Client: The target is a VRR-NUC domain-containing protein from Sphingomonas.

Target sequence: MTRIRRQSPPKLAERPIQRANIQLLAMMGCHAVHTPNGSHLAGDAVARAKQTAALKGDGVRPGFPDLTVLDQRQPRVGFMEVKREGRVDLDPDQVWWRDELQRLGFPWALVNTPDGGAVALRSWGWR

Starting nanobody, numbered sequentially: EVQLVESGGGLVQPGGSLRLSCAASGFTINDRTVIHWVRRAPGKGEELVARLLLLVDYTYYADSVKGRFTISADISKNTAYLQMNSLRVEDTAVYYCARARLYIGGGIVSFHIDHWGQGTLVTVSS

Backbone model:
């Protein structure tokens, strides 16, 4: 092989992507509010199961999108699922919430780059 | 055949300026195109320097270059640029232009780099 293929830069984890999109959406005139979904629980399996049950009792729903996006210019709400770079797959709970939110008439997007939120707002017709 | 050809690298003193060009062929730069500039310094990994999302006219910059570098594209010339001002020794690197295509479907917004240029060397030295 006489040609060297270049690999992409190291892929970003989910948390930096989420933080970057929150900042970007703020600059674009939206509030992006992180909705807890129980994905980072401490302890062993028993401790995590107890925490999950308590959170469910408090109304936390598995698979609900990571960001609730409120437009500061008009009274409208959208939802963004955040994935680490290169990932687009949804678990069954996330699929259910995407379908349900869209059925109810709310825009939904999946973003996996620090700037995907800008594209999402455009596709929603908000910007 | 998709190709990206960088040019404009060279030797420059600290505080100087260079403009890198990335001439595209085999495709037309359009609103589904995402242009990247990535650099690799000696002994270091790859760093995303700048990204241009043409659909939304949005630019991302690494913190290390904000306020000094500007990414742009001239659609009529099918060329992207990186204007580098106030250059520092730590900006010394091989600079690569890269393309991704924007995918939007079913609410999913994503892109992955699918083509790279060969790179152009920028050396910042007294």
């Amino acid at each position: 092989m006489t040609r060297i293929r270049r690999q992409s830069p190291p892929k970003l984890a989910e948390r930096p992507i989420q933080r970057a999109n929150i900042q970007l959406l703020a600059m674009m005139g939206c509030h992006a509010v992180h909705t807890p979904n129980g994905s980072h629980l401490a302890g062993d399996a028993v401790a995590r199961a107890k925490q999950t049950a308590a959170l469910k009792g408090d109304g936390v729903r598995p698979g609900f999108p990571d960001l609730t996006v409120l437009d500061q210019r008009q009274p409208r709400v959208g939802f963004m699922e955040v994935k680490r770079e290169g990932r687009v797959d949804l678990d069954p709970d996330q699929v259910w919430w995407r379908d349900e939110l869209q059925r109810l008439g709310f825009p939904w997007a999946l973003v996996n780059t620090p700037d995907g939120g800008a594209v999402a707002l455009r596709s929603w017709g908000w910007r | 055949e998709v190709q990206l050809v960088e040019s404009g690298g060279g030797l420059v003193q600290p505080g100087g300026s260079l403009r890198l060009s990335c001439a595209a062929s085999g495709f037309t730069i359009n609103d589904r195109t995402v242009i990247h500039w990535v650099r690799r310094a000696p002994g270091k990994g790859e760093e995303l320097v700048a990204r241009l999302l043409l659909l939304v006219d949005y630019t991302y910059y690494a913190d290390s270059v904000k306020g000094r570098f500007t990414i742009s594209a001239d659609i009529s010339k099918n060329t992207a640029y990186l204007q580098m001002n106030s250059l520092r020794v730590e900006d010394t690197a091989v600079y690569y232009c890269a393309r991704a295509r924007l995918y939007i479907g079913g609410g999913i917004v994503s892109f992955h780099i699918d083509h790279w240029g060969q790179g152009t060397l920028v050396t910042v030295s007294s």

Consultant: Every structure and effect on binding here is a computational prediction, not a measurement.

Client: Does Gly107Tyr with Phe111Leu, in the binder's CDR3, improve binding, or is it a liability?

Consultant: It's a predicted liability, so the start remains the parent, the best design so far. There, Gly107 shares a backbone hydrogen bond with target Leu110, and Phe111 rests against target Thr113. The variant has no reliable pose, and neither substitution can be blamed alone.

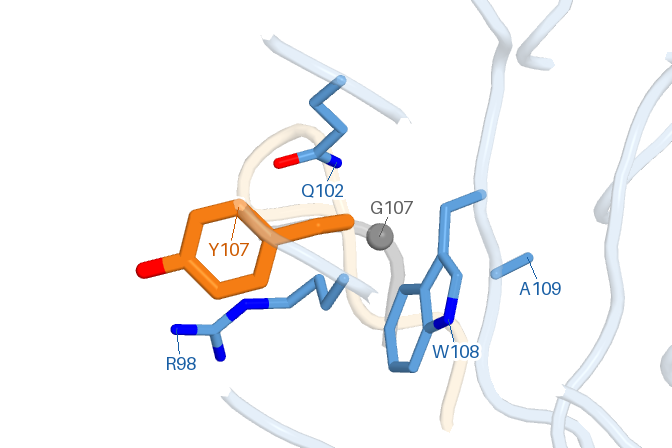
Gly107Tyr, with the old residue gray and the new orange, near target Arg98, Gln102, Trp108 and Ala109 in blue. In every panel, a dashed line is a polar contact in that particular model; the text counts only contacts that most of the models share.

Client: Is complex formation favoured or disfavoured by Leu55Tyr in CDR2?

Consultant: Strongly favoured in the prediction, and this becomes the parent. Tyrosine keeps leucine's backbone hydrogen bond to target Arg122 and adds packing against target Val119 and Arg122. Its broad ring probably covers this helix better. Binder Tyr60 also gains contact with target Asp115, while binder His112 loses target Gly86.

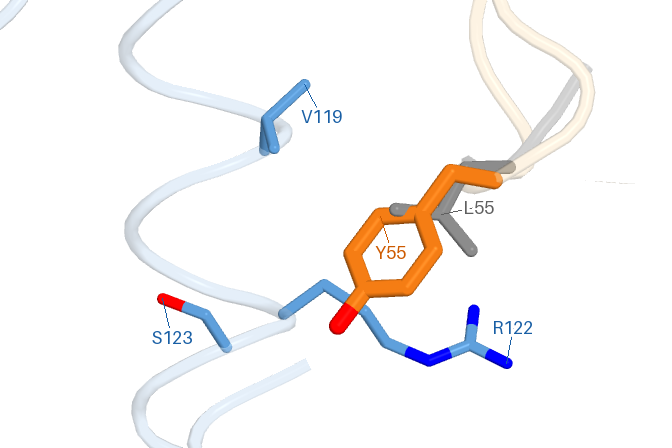
Leu55Tyr beside target Val119, Arg122 and Ser123.

Client: Does Leu53Phe with Tyr58Leu compromise recognition of the target?

Consultant: Yes, predicted recognition suffers badly. In the parent's CDR2, Leu53 touches target Asp115 and Tyr58 touches target Leu24. The variant cannot be placed with confidence, so the cause is unresolved.

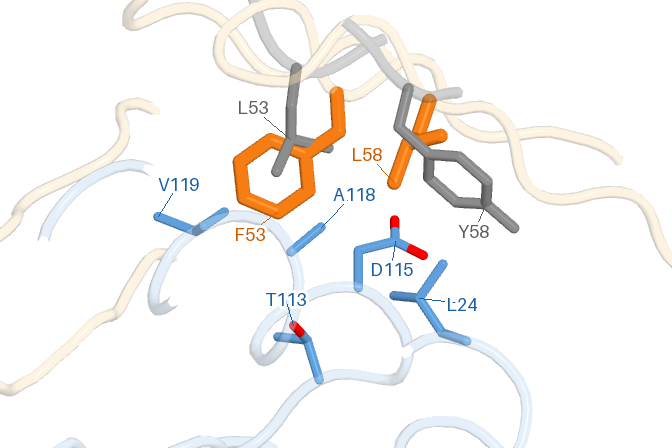
Leu53Phe and Tyr58Leu near target Leu24, Asp115 and Val119.

Client: Does Val109Ala help binding, or is it a liability?

Consultant: It's a large predicted liability. Binder Val109 pairs its backbone with target Leu110, in a strand, and sets its side chain against target Val119 and Ala120, in a helix. Alanine may be too small to fill that space, though no dependable pose confirms it.

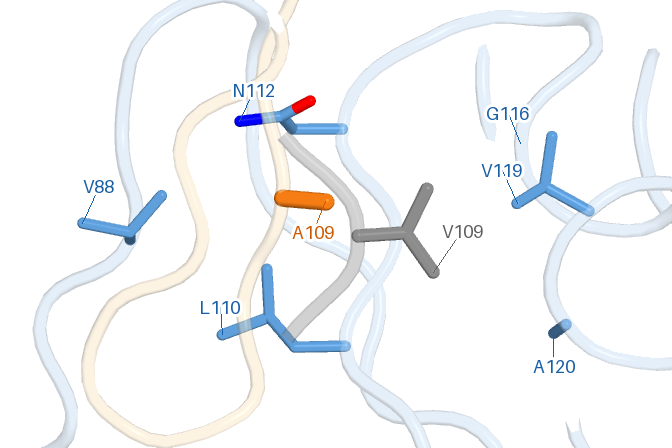
Val109Ala, laid onto the parent's pose, near target Leu110, Val119 and Ala120.

Client: Does Phe111Tyr favour or disfavour the complex?

Consultant: It's predicted to favour it, and is carried forward. The ring still meets target Thr113 and now also touches and hydrogen-bonds to target Asp115, suggesting that the added hydroxyl suits the carboxylate. Binder Ser110 gains a hydrogen bond to target Asn112, and binder Val109 reaches target Gly116, although binder Tyr60 loses target Pro114 and Asp115.

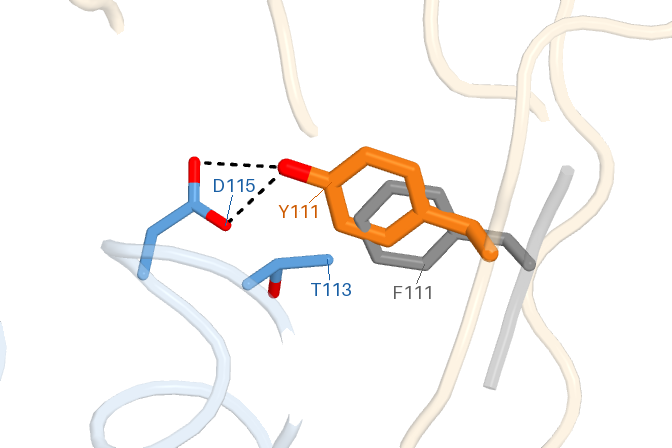
Phe111Tyr beside target Thr113 and Asp115.

Client: Is recognition compromised by Tyr55Leu with Gly106Phe?

Consultant: Yes, severely, in the prediction. Leu55 still contacts target Val119 and Arg122, and Phe106, like the glycine, only grazes target Trp108, so the contacts explain little. Losing tyrosine fits the earlier result at 55, but Phe106 may contribute.

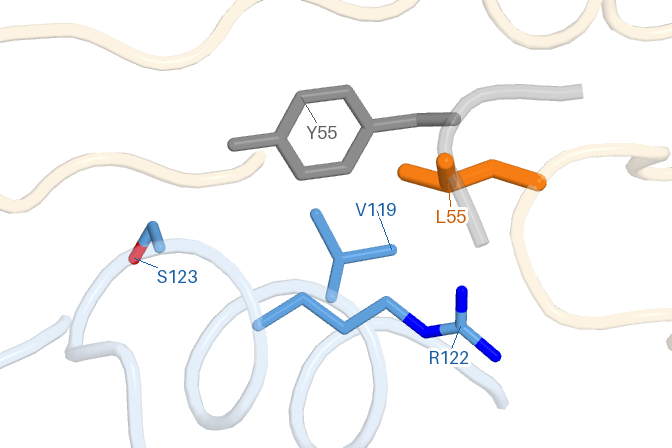
Tyr55Leu beside target Val119, Arg122 and Ser123.

Client: Is Val109Met an improvement or a liability?

Consultant: A predicted liability. Methionine keeps the backbone pairing and the contacts with target Val119 and Ala120, loses target Gly116, and reaches target Ala109, Val111 and Ser123. Touching more residues need not help: compact, branched valine probably fits better than a long, flexible chain.

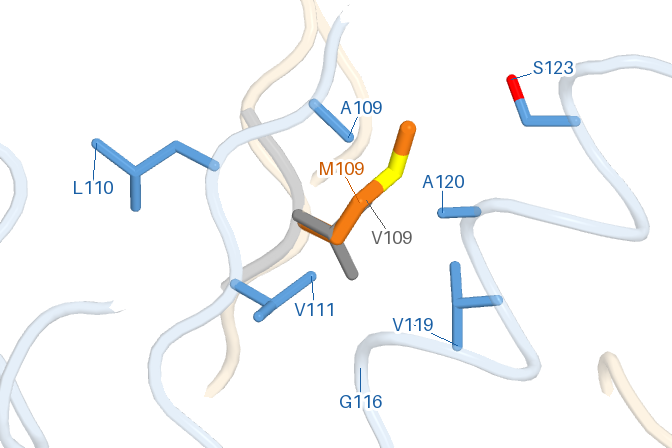
Val109Met among target Ala109, Val111, Val119, Ala120 and Ser123.

Client: Is complex formation favoured or disfavoured by Ile108Met?

Consultant: Strongly disfavoured, as modelled. Binder Ile108 lies against target Val88 and Leu110, and methionine trades Val88 for target Trp108. Isoleucine's shape may suit this patch better, and new contacts from binder Glu46 to target Gln7 and Ser8 do not make up the loss.

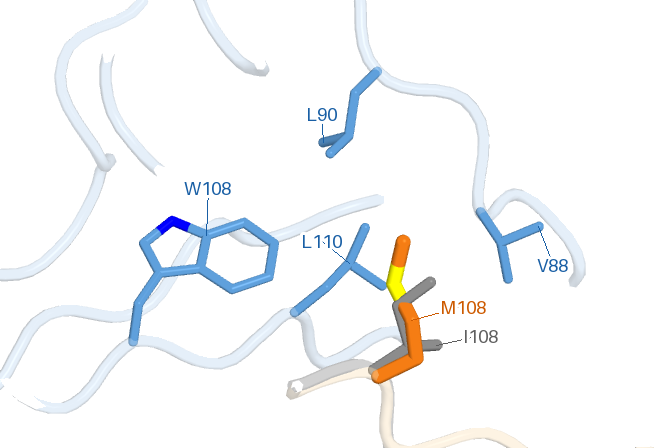
Ile108Met near target Val88, Trp108 and Leu110.

Client: Does Ser110Leu compromise recognition?

Consultant: Yes, predicted recognition falls sharply. Serine's hydrogen bond to target Asn112 gives way to a hydrophobic contact with target Val88. Binder Val109 also loses target Gly116 and Ala120, and binder Tyr111 loses its packing against target Asp115, so the bulkier residue seems to unseat its neighbours.

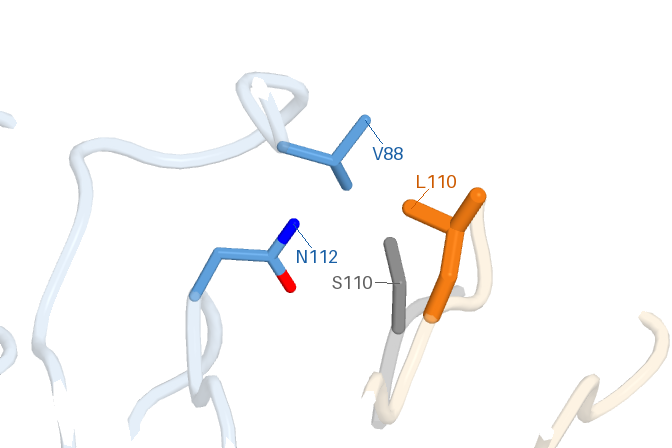
Ser110Leu beside target Val88 and Asn112.

Client: Does Tyr58Phe improve binding, or is it a liability?

Consultant: Neither; it's predicted to be about neutral, and the parent keeps tyrosine. Both rings contact target Leu24 and Asp115, so this hydroxyl appears dispensable.

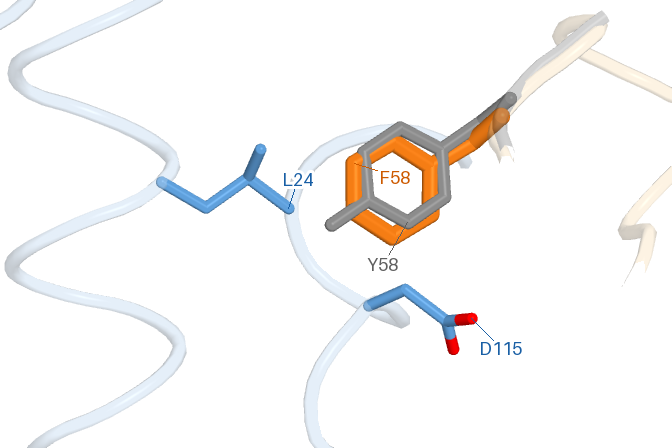
Tyr58Phe beside target Leu24 and Asp115.

Client: Does Ile108His favour or disfavour the complex?

Consultant: It's computed to disfavour it heavily. Histidine still touches target Val88 and Leu110, but binder Ser110 loses its hydrogen bond to target Asn112. A flat, polar ring is probably a poor match for these aliphatic side chains.

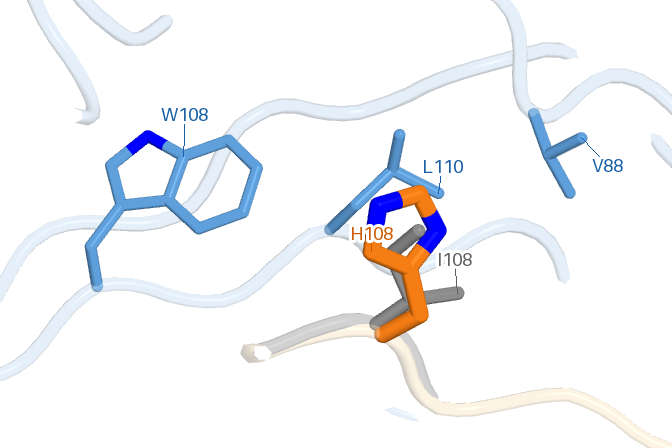
Ile108His near target Val88, Trp108 and Leu110.

Client: Do Tyr55Leu and Ser110Tyr together compromise recognition?

Consultant: Yes, the predicted loss is large. They replace the ring against target Val119 and Arg122 and the serine bonded to target Asn112. Either could matter, and there is no trustworthy pose to consult.

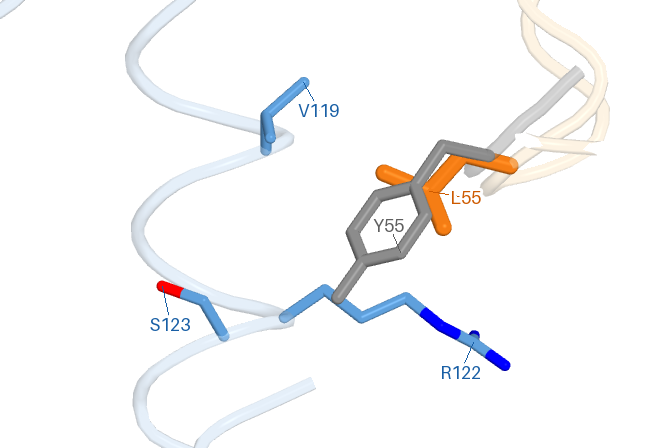
Tyr55Leu, laid onto the parent's pose, near target Val119, Arg122 and Ser123.

Client: Is Tyr111Leu a gain for binding or a liability?

Consultant: A major predicted liability. Tyrosine covers target Thr113 and hydrogen-bonds to target Asp115. Leucine has neither ring nor hydroxyl, a plausible cause, although its placement is uncertain.

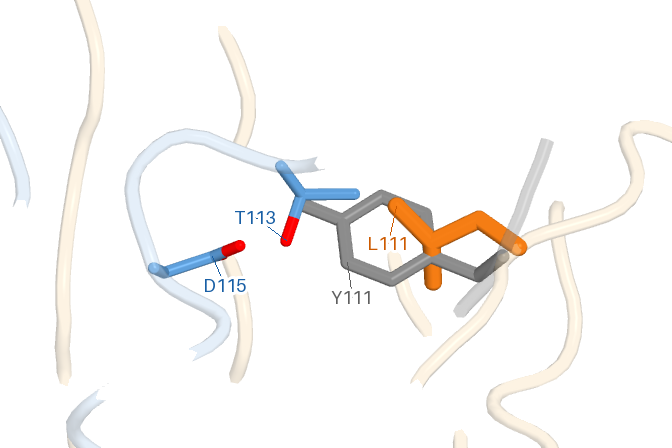
Tyr111Leu near target Thr113 and Asp115.

Client: Is complex formation favoured or disfavoured by Ile108Glu with Ser110Glu?

Consultant: Strongly disfavoured in the prediction, with no convincing pose. Negative charges may suit neither the hydrophobic patch at target Val88 and Leu110 nor serine's place beside target Asn112, but the two effects cannot be separated.

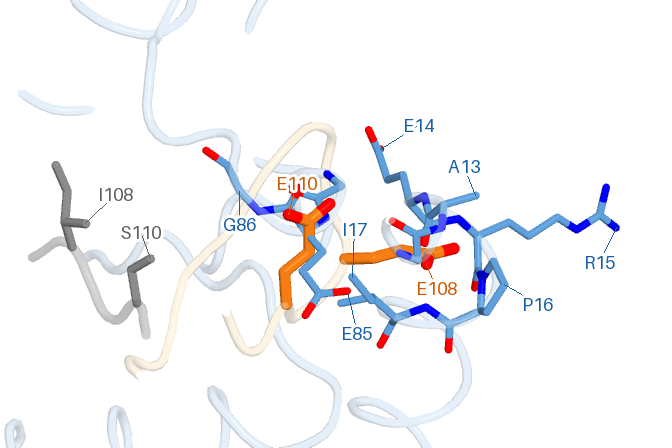
Ile108Glu and Ser110Glu, laid onto the parent's pose, with target residues including Glu14, Arg15, Arg84 and Glu85.

Client: Does Leu53Ile with Val56Ile compromise recognition?

Consultant: No, predicted recognition improves, and this becomes the parent. Binder position 53 still meets target Asp115, and 56 still meets target Ala118, Val119 and Arg122. Framework Gly117 gains a backbone hydrogen bond to target Arg6. The fit along the helix may be snugger, but the unchanged partners don't show it, and neither substitution earns the credit alone.

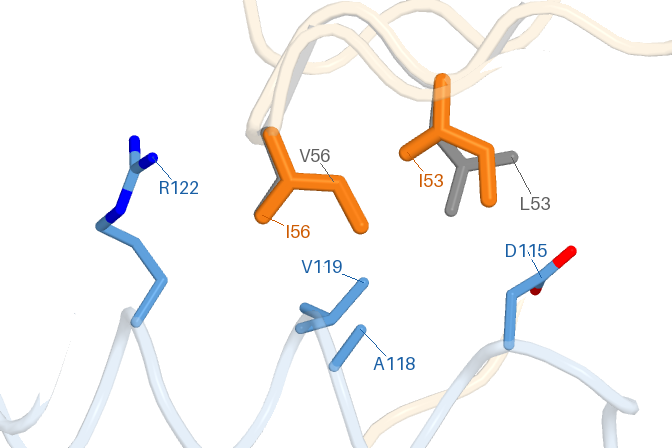
Leu53Ile and Val56Ile beside target Asp115, Ala118, Val119 and Arg122.

Client: Does Ile104Leu improve binding, or is it a liability?

Consultant: Neither; predicted binding is about the same, so Ile104 stays. It rests against target Val119, which leucine only brushes, suggesting that this contact matters little.

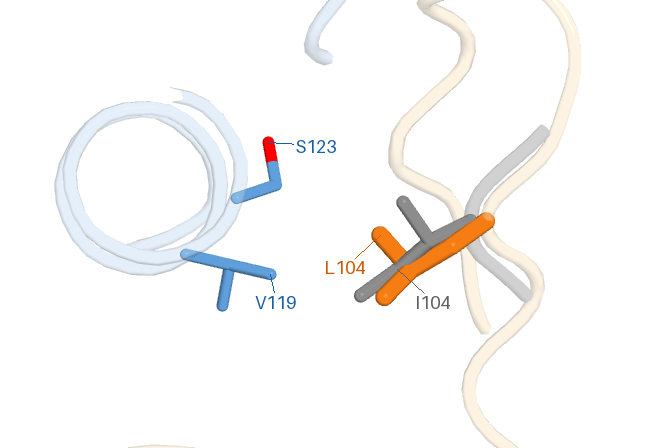
Ile104Leu near target Val119 and Ser123.

Client: Is the complex favoured or disfavoured by Gly107Asp?

Consultant: Strongly disfavoured, as computed. Aspartate keeps the backbone bond to target Leu110 and adds a salt bridge to target Arg98, a hydrogen bond to target Gln102 and contact with target Trp108. Binder Gly117 loses its bond to target Arg6, but the contacts hardly explain such a drop. The loop may need glycine's backbone freedom.

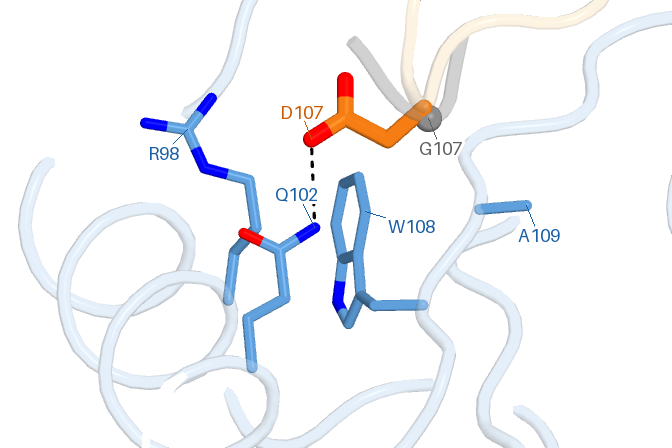
Gly107Asp near target Arg98, Gln102 and Trp108.

Client: Which design ranks best overall?

Consultant: The one carrying Leu53Ile, Leu55Tyr, Val56Ile and Phe111Tyr. It is predicted to bind far better than the start, with a confidently modelled interface.

Its sequence: EVQLVESGGGLVQPGGSLRLSCAASGFTINDRTVIHWVRRAPGKGEELVARLILYIDYTYYADSVKGRFTISADISKNTAYLQMNSLRVEDTAVYYCARARLYIGGGIVSYHIDHWGQGTLVTVSS

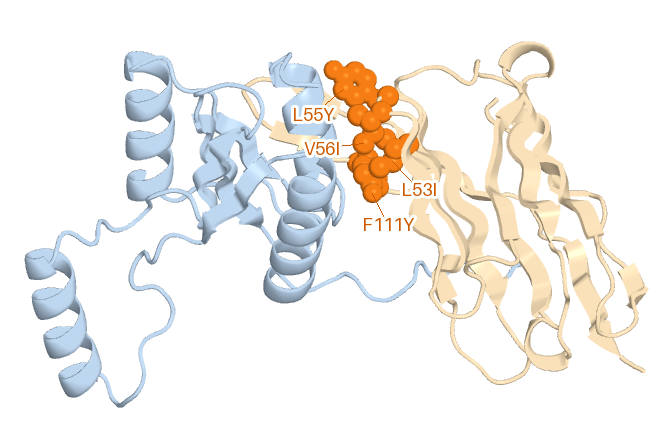
The whole final complex, target pale blue and binder pale orange, with side chains that differ from the start as orange spheres.

Client: What does this target want from a binder?

Consultant: The predictions favour a CDR3 whose backbone pairs with target Leu110 through Gly107 and Val109. Its preferred side chains are branched and hydrophobic at Ile108 and Val109, small and polar at Ser110, facing target Asn112, and aromatic with a hydroxyl at Tyr111, facing target Asp115.

In CDR2, they favour Tyr55 against target Val119 and Arg122, isoleucines at 53 and 56 as a pair, and either tyrosine or phenylalanine at 58. Binder Arg51's salt bridge to target Asp115 and the framework contacts with target Arg6 to Pro9 are present but untested.

They argue against replacing Gly107, shrinking or lengthening Val109, putting flexible or polar residues at 108, adding bulk at 110, or giving up the rings at 55 and 111.